# Substitutions in a minibinder against a Rhodococcus MaoC-like domain-containing protein

Target, the Rhodococcus MaoC-like domain-containing protein: MAAEIVTIASLRVGDTATRRFVVDASAVDAYADLSDDHNPIHVDAEYAASTPFGRRVAHGMLVAGYVQSALTSLVAPGGVSKSYALELHAPTFVDSVVDATMTCVEADPRTGRAHFDVKITEVDTGTVVISGQAVVAFKKSAPGG

Starting binder: SEERFEEAKAFQKRMRERMLEENGGKEFTNEQGSLFWEWLWEFMIRLHNGPITEEEYRRFLDEFIEEFRKLQ

This is the structural model for those sequences.
């Protein structure tokens, strides 16, 4: 069975996907190794306890990366990310639960580009920790006839 | 401590509530978001140094809103 190819025509303004993540200690440790970012605020619980944070914080880019999962659910296979423009507003502490939401705000058949609003919300506080925009490019289909 | 962590989270929730009230229910802009985080950080620094009184808590919140209004 072949997966249905997503094209710009299959997207509608308002199409939304949300994915929920628990940002646990093992995820942060794995990301530290993957990224080679071992800032003690991320990986050293004793150090983090000595700071005003009081608890380890997740890498901002780990949390931001979660939007890719939500985006894939809307545009794959067929669409590929062209750009992300994001602001990291607040820290995400270890063991936080976040919702990453992508919402289509424009789909332009002339350019093959779709634009998405990005929002990552910490569930227990309701606080938007990351927001911004993403652009997805779609491959043009061969003419049907 | 766990108690201090929970107090910071409660303040964060309160800041969000007041911000939405000031902003007509709209989420903050990037500049407003930077202020939000800077203020939460200042609160966390103060809380790290010892217990905070109710008067101090209200002052932190009122001053945040005062600064937030300058960005509107």
């Amino acid at each position: 069975m072949a997966a249905e190819i997503v094209t710009i025509a299959s997207l509608r303004v308002g199409d939304t996907a949300t994915r929920r993540f628990v940002v646990d200690a093992s995820a942060v440790d794995a990301y530290a190794d993957l990224s080679d970012d071992h800032n003690p605020i991320h990986v050293d619980a004793e150090y983090a306890a000595s700071t005003p944070f009081g608890r380890r914080v997740a890498h901002g880019m780990l949390v931001a990366g979660y939007v890719q999962s939500a985006l894939t659910s809307l545009v794959a296979p067929g669409g590929v990310s062209k750009s992300y423009a994001l602001e990291l507003h607040a820290p995400t502490f270890v063991d936080s639960v976040v919702d990453a939401t992508m919402t289509c705000v424009e789909a332009d058949p002339r350019t093959g580009r779709a634009h998405f609003d990005v929002k990552i919300t910490e569930v227990d506080t309701g606080t938007v920790v990351i927001s911004g925009q993403a652009v997805v490019a779609f491959k043009k289909s061969a003419p049907g006839g | 401590s766990e108690e201090r962590f929970e107090e910071a989270k409660a303040f964060q929730k309160r800041m969000r509530e007041r911000m939405l009230e000031e902003n007509g229910g709209k989420e903050f802009t990037n500049e407003q978001g930077s202020l939000f985080w800077e203020w939460l950080w200042e609160f966390m620094i103060r809380l790290h140094n010892g217990p905070i009184t109710e008067e101090e808590y209200r002052r932190f919140l009122d001053e945040f809103i005062e600064e937030f209004r300058k960005l509107q």

All structures and binding outcomes here were computed, not measured.

## Round 1

Q to A at position 12 and I to V at position 45 left the modelled interaction about as strong as before, and neither was kept. In the binder's first helix, A12 lost glutamine's hydrogen bond to target T127 and only grazed target T125. In the second, V45 still met target P52. A new hydrogen bond from binder N30 to target H89 may have offset the losses.

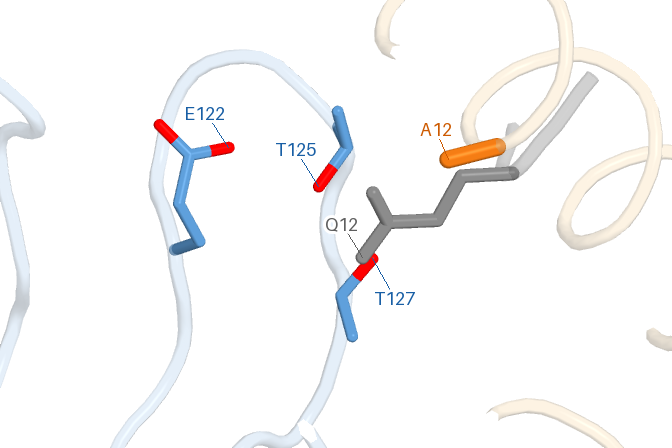
Q to A at position 12, with the old side chain gray, the new one orange, and target E122, T125 and T127 blue. Each close-up shows one of several predicted models, with close polar atoms joined by dashes; the description keeps to bonds found in a majority of the models.

## Round 2

With K to T at position 9 and W to S at position 37, the design was less likely to bind, by the model. K9 had formed a salt bridge with target E122, and W37 had covered target F53, H89, A90 and P91. The variant could not be placed reliably. Losing the large indole was a plausible cause, though the two effects were not separated.

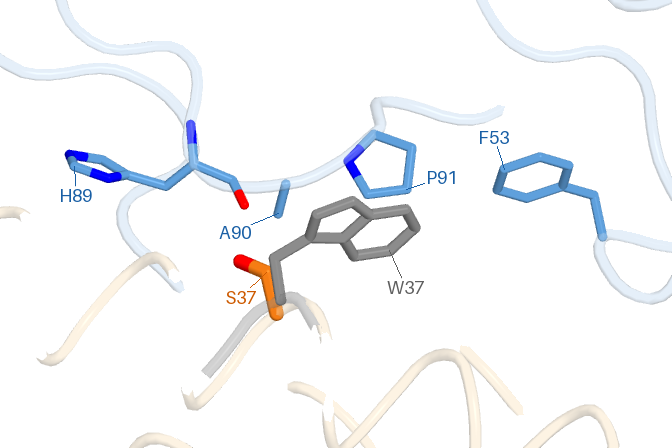
W to S at position 37, overlaid on the earlier pose, with target F53, H89, A90 and P91.

## Round 3

R to L at position 16 and G to Y at position 33 strengthened the modelled interaction. Where glycine had scarcely reached target H89, Y33 extended a ring from the second helix onto target H89 and V128. L16 touched target G126 but lacked arginine's hydrogen bond to its backbone, and binder E27 gained a salt bridge to target K119. Filling the space beside glycine may have helped, but neither substitution was tested alone. Both entered the working design.

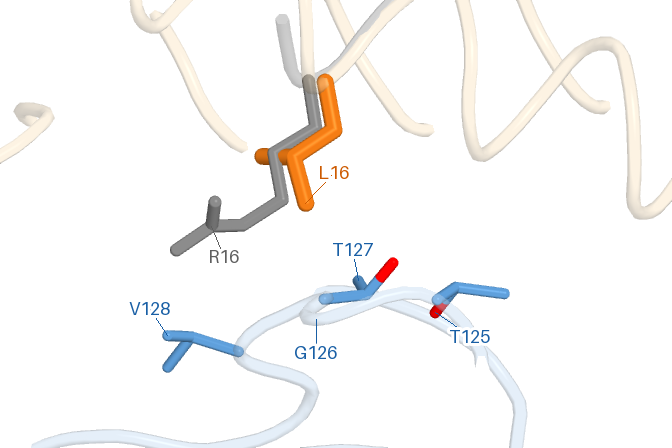
R to L at position 16, beside target T125, G126, T127 and V128.

## Round 4

The modelled interaction weakened with Y to N at position 33. Asparagine retained target H89 but lost target V128, suggesting that a small polar amide could not replace the ring's nonpolar surface, even though binder N30 gained a hydrogen bond to target S131. Y33 stayed.

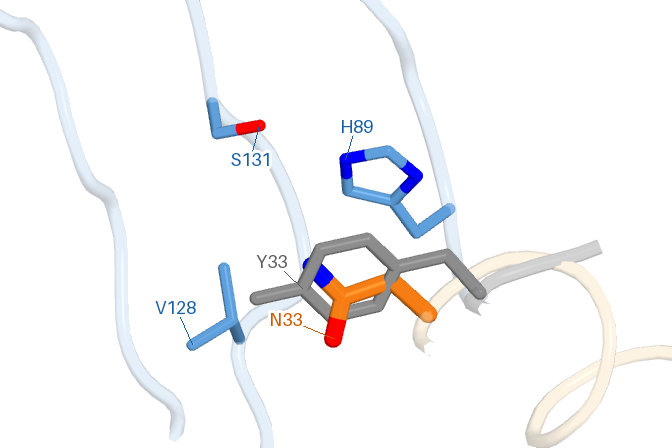
Y to N at position 33, with target H89, V128 and S131.

## Round 5

E to Q at position 27 and Y to S at position 33 made binding far less likely, by the model. No dependable pose emerged. The pair removed both the charge that linked the binder's loop to target K119 and the ring that lay on target H89 and V128, and either loss could have mattered.

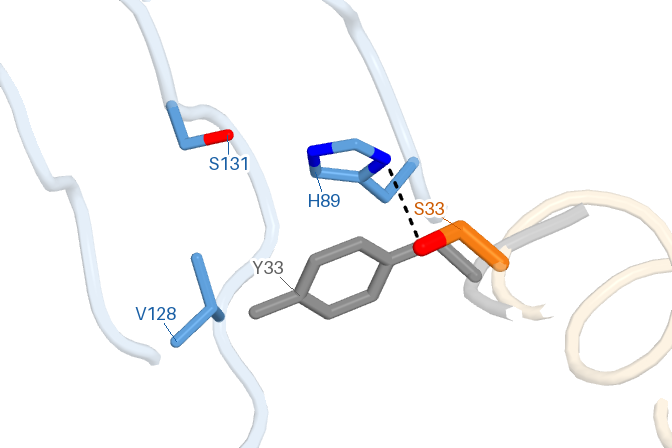
Y to S at position 33, near target H89, V128 and S131.

## Round 6

L to N at position 16 and I to M at position 45 gave a stronger modelled interaction. N16 hydrogen-bonded to the backbone of target T125 and G126, which leucine's side chain could not do. M45 rested on target P52, as isoleucine had. A polar match to the loop backbone was the more visible explanation, although methionine may have contributed. Both were carried forward.

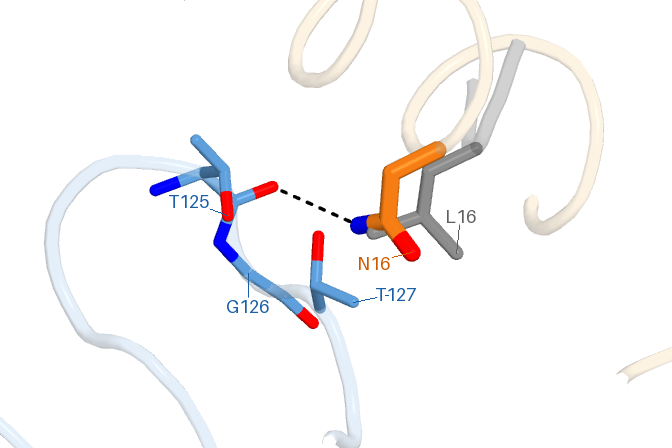
L to N at position 16, alongside target T125, G126 and T127.

## Round 7

After K to M at position 13 and E to L at position 27, the modelled interaction was much weaker. M13 preserved the contact with target T125, but L27 lost the salt bridge to target K119 and found no lasting partner. The bridge from binder K9 to target E122 also disappeared, so lost charge pairing was a possible cause.

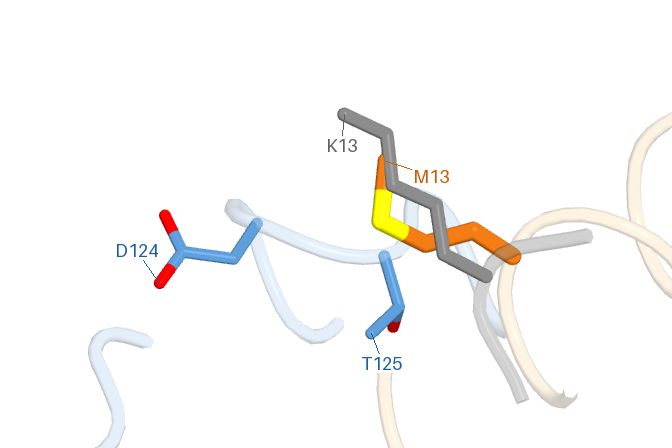
K to M at position 13, with target D124 and T125.

## Round 8

Y to W at position 33 and M to Y at position 45 sharply weakened the modelled interaction. W33 kept target H89 and V128 and added T127, while Y45 stayed on target P52. These contacts did not explain the drop, though one or both bulkier rings may have fitted poorly.

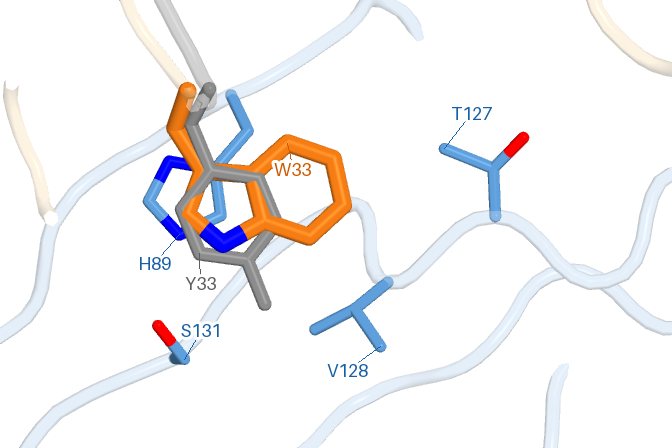
Y to W at position 33, among target H89, T127, V128 and S131.

## Round 9

By the model, Q to L at position 12 left the design far less likely to bind. Leucine lay against target T125 and T127 but could not supply glutamine's hydrogen bonds to target E122 and T127. Binder K9 also lost its bridge to E122. Since alanine had been tolerated in round 1, within a pair and on an earlier design, nonpolar bulk at this polar site may have mattered beyond the missing bonds.

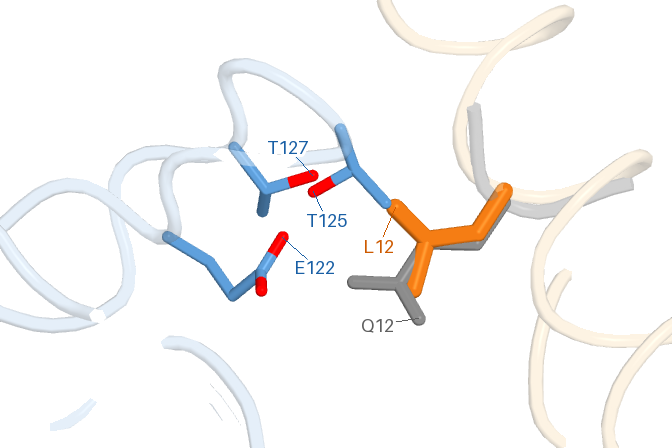
Q to L at position 12, facing target E122, T125 and T127.

## Round 10

Pairing Q to M at position 12 with H to E at position 48 made the modelled interaction much weaker. Like leucine, M12 offered packing without hydrogen bonds. In the second helix, E48 kept target P52 but lost histidine's contact with target T51 and its bond to the backbone of target S50. Either site could have been responsible.

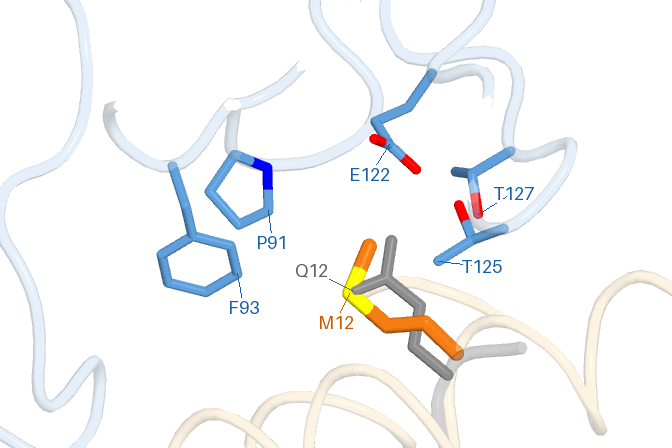
Q to M at position 12, with target P91, F93, E122, T125 and T127.

## Round 11

A to R at position 8 made the design more likely to bind, by the model. Alanine had made no consistent contact, whereas arginine reached from the first helix to target F93. Its long chain and flat, charged tip suit an aromatic neighbour, which apparently outweighed losing the bridge between binder K9 and target E122. R8 joined the working design.

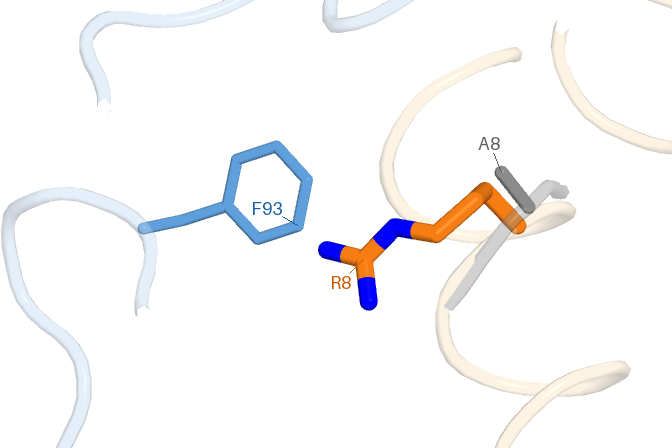
A to R at position 8, next to target F93.

## Round 12

K to M at position 13, this time alone, left predicted binding essentially unchanged, and K13 was retained. Both side chains leaned on target T125, so the charge seemed dispensable. This pointed to the loss of binder E27 as the likelier problem in round 7.

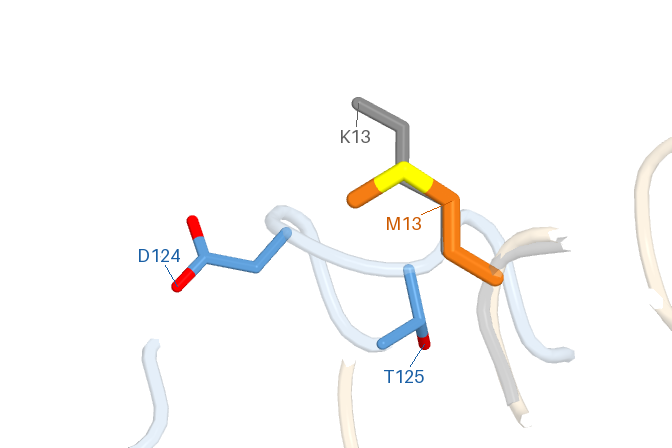
K to M at position 13, beside target D124 and T125.

## Round 13

Y to Q at position 33 weakened the modelled interaction. Although longer than asparagine, glutamine likewise held target H89 and missed target V128, supporting the idea that tyrosine's ring was useful for spanning both.

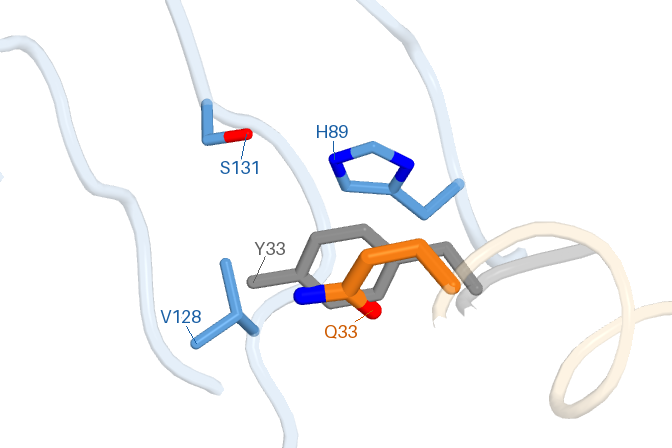
Y to Q at position 33, with target H89, V128 and S131.

## Round 14

N to D at position 16 and M to W at position 44 made binding much less likely, by the model. D16 lost the hydrogen bonds to the backbone of target T125 and G126, plausibly because aspartate lacks the amide's donor group. In the second helix, W44 kept target F53 but traded P52 for P91 and F93, while binder R8 shifted from F93 to F53. Either disturbance could have been costly.

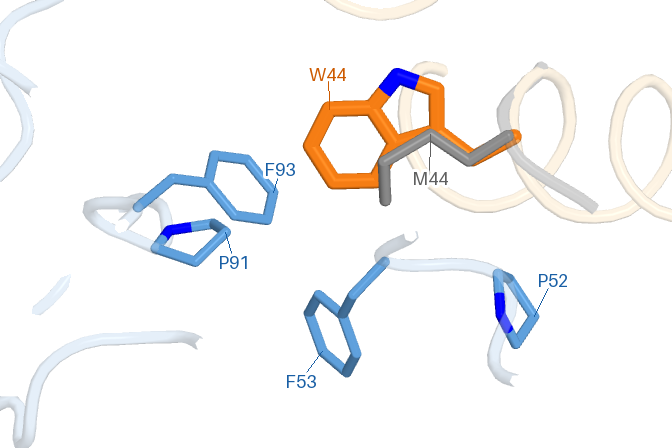
M to W at position 44, among target P52, F53, P91 and F93.

## Round 15

With E to I at position 2 and R to P at position 8, the modelled interaction became far weaker. I2 lost the salt bridge to target R55, P8 only brushed target F93, and binder F5 came away from both. Proline may also have distorted the first helix, but its share was not isolated.

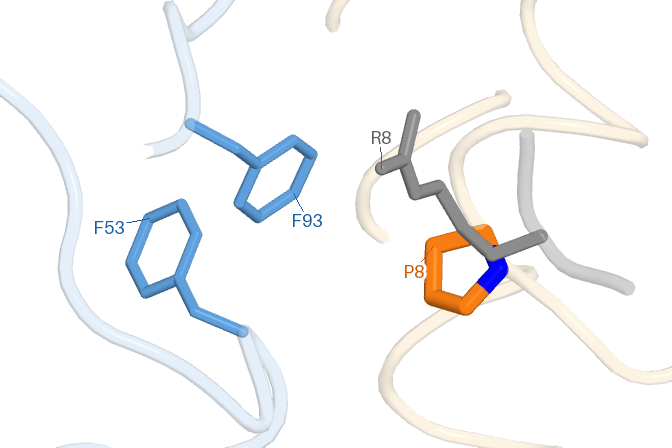
R to P at position 8, near target F53 and F93.

## Round 16

F to Y at position 5 made little difference to predicted binding and was not adopted. Either ring sat against target R55 and F93, and the added hydroxyl appeared to contribute little.

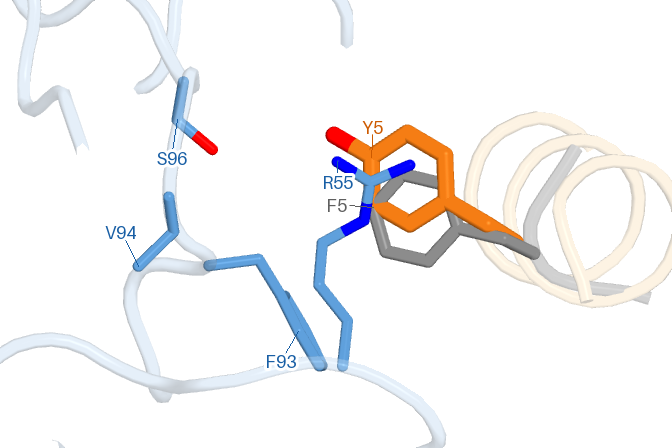
F to Y at position 5, with target R55, F93, V94 and S96.

## Round 17

N to L at position 16 and M to V at position 44 greatly weakened the modelled interaction. L16 gave up the backbone hydrogen bonds to target T125 and G126, and the shorter V44 no longer reached target F53. Binder W37 also lost F53, and binder H48 lost its bond to target S50, suggesting that both helices were less well seated.

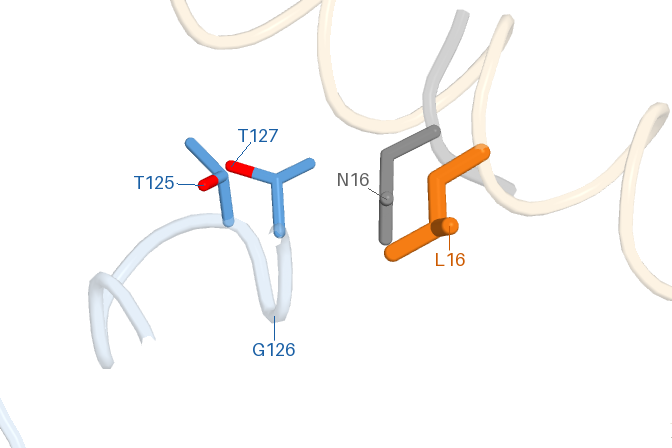
N to L at position 16, beside target T125, G126 and T127.

## Round 18

Y to T at position 33 and F to L at position 36 left the design far less likely to bind, by the model. T33 still touched target H89 and V128, but L36, in the second helix, lost phenylalanine's contact with target T127. Binder N16 also let go of target G126, and binder W37 of target F53, so the disturbance seemed to spread.

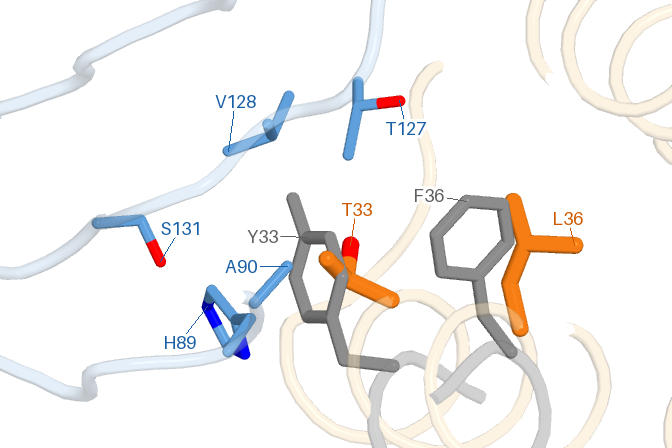
Y to T at position 33 and F to L at position 36, with target H89, A90, T127, V128 and S131.

## Round 19

On its own, F to L at position 36 made the modelled interaction much weaker. The complex was too uncertain for contacts to be read, but leucine presumably could not replace the broad ring against target T127. This substitution could have accounted for the drop in round 18, leaving the effect of T33 unresolved.

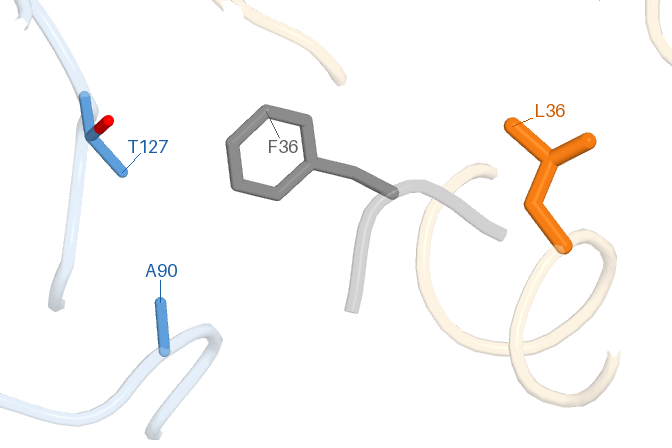
F to L at position 36, overlaid on the earlier pose, with target A90 and T127.

## The final design and what the predictions favored

The working design from round 11 ranked best overall, with a far stronger modelled interaction than the start. It carried A to R at position 8, R to N at position 16, G to Y at position 33 and I to M at position 45.

Final binder: SEERFEERKAFQKRMNERMLEENGGKEFTNEQYSLFWEWLWEFMMRLHNGPITEEEYRRFLDEFIEEFRKLQ

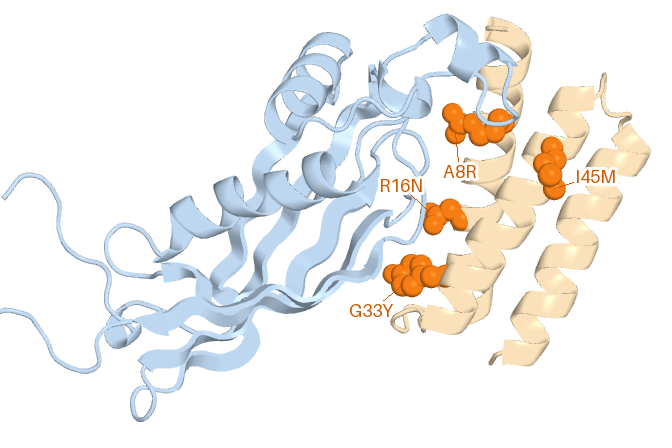
The whole final complex, with the target pale blue, the binder pale orange and side chains that differ from the start as orange spheres.

Along the target's loop from T125 to T127, the predictions favored neutral amides able to form hydrogen bonds, at binder Q12 and N16. Beside these, they favored aromatic rings: binder Y33 across target H89 and V128, and binder F36 against target T127.

The target's nonpolar patch at P52, F53 and P91 was covered by binder W37, W41, M44 and M45, with binder H48 bonding to the adjacent backbone, though none of these was varied alone. Target F93 suited arginine at binder position 8 and either phenylalanine or tyrosine at position 5. Acidic binder residues E2 and E27 paired with target R55 and K119, while position 13 accepted lysine or methionine.

Single substitutions argued against leucine at binder positions 12 and 36 and amides at 33. Less certainly, paired substitutions suggested that predicted binding suffered from removing the acidic residues, shrinking W37, placing proline in the first helix or adding larger rings at 33, 44 or 45.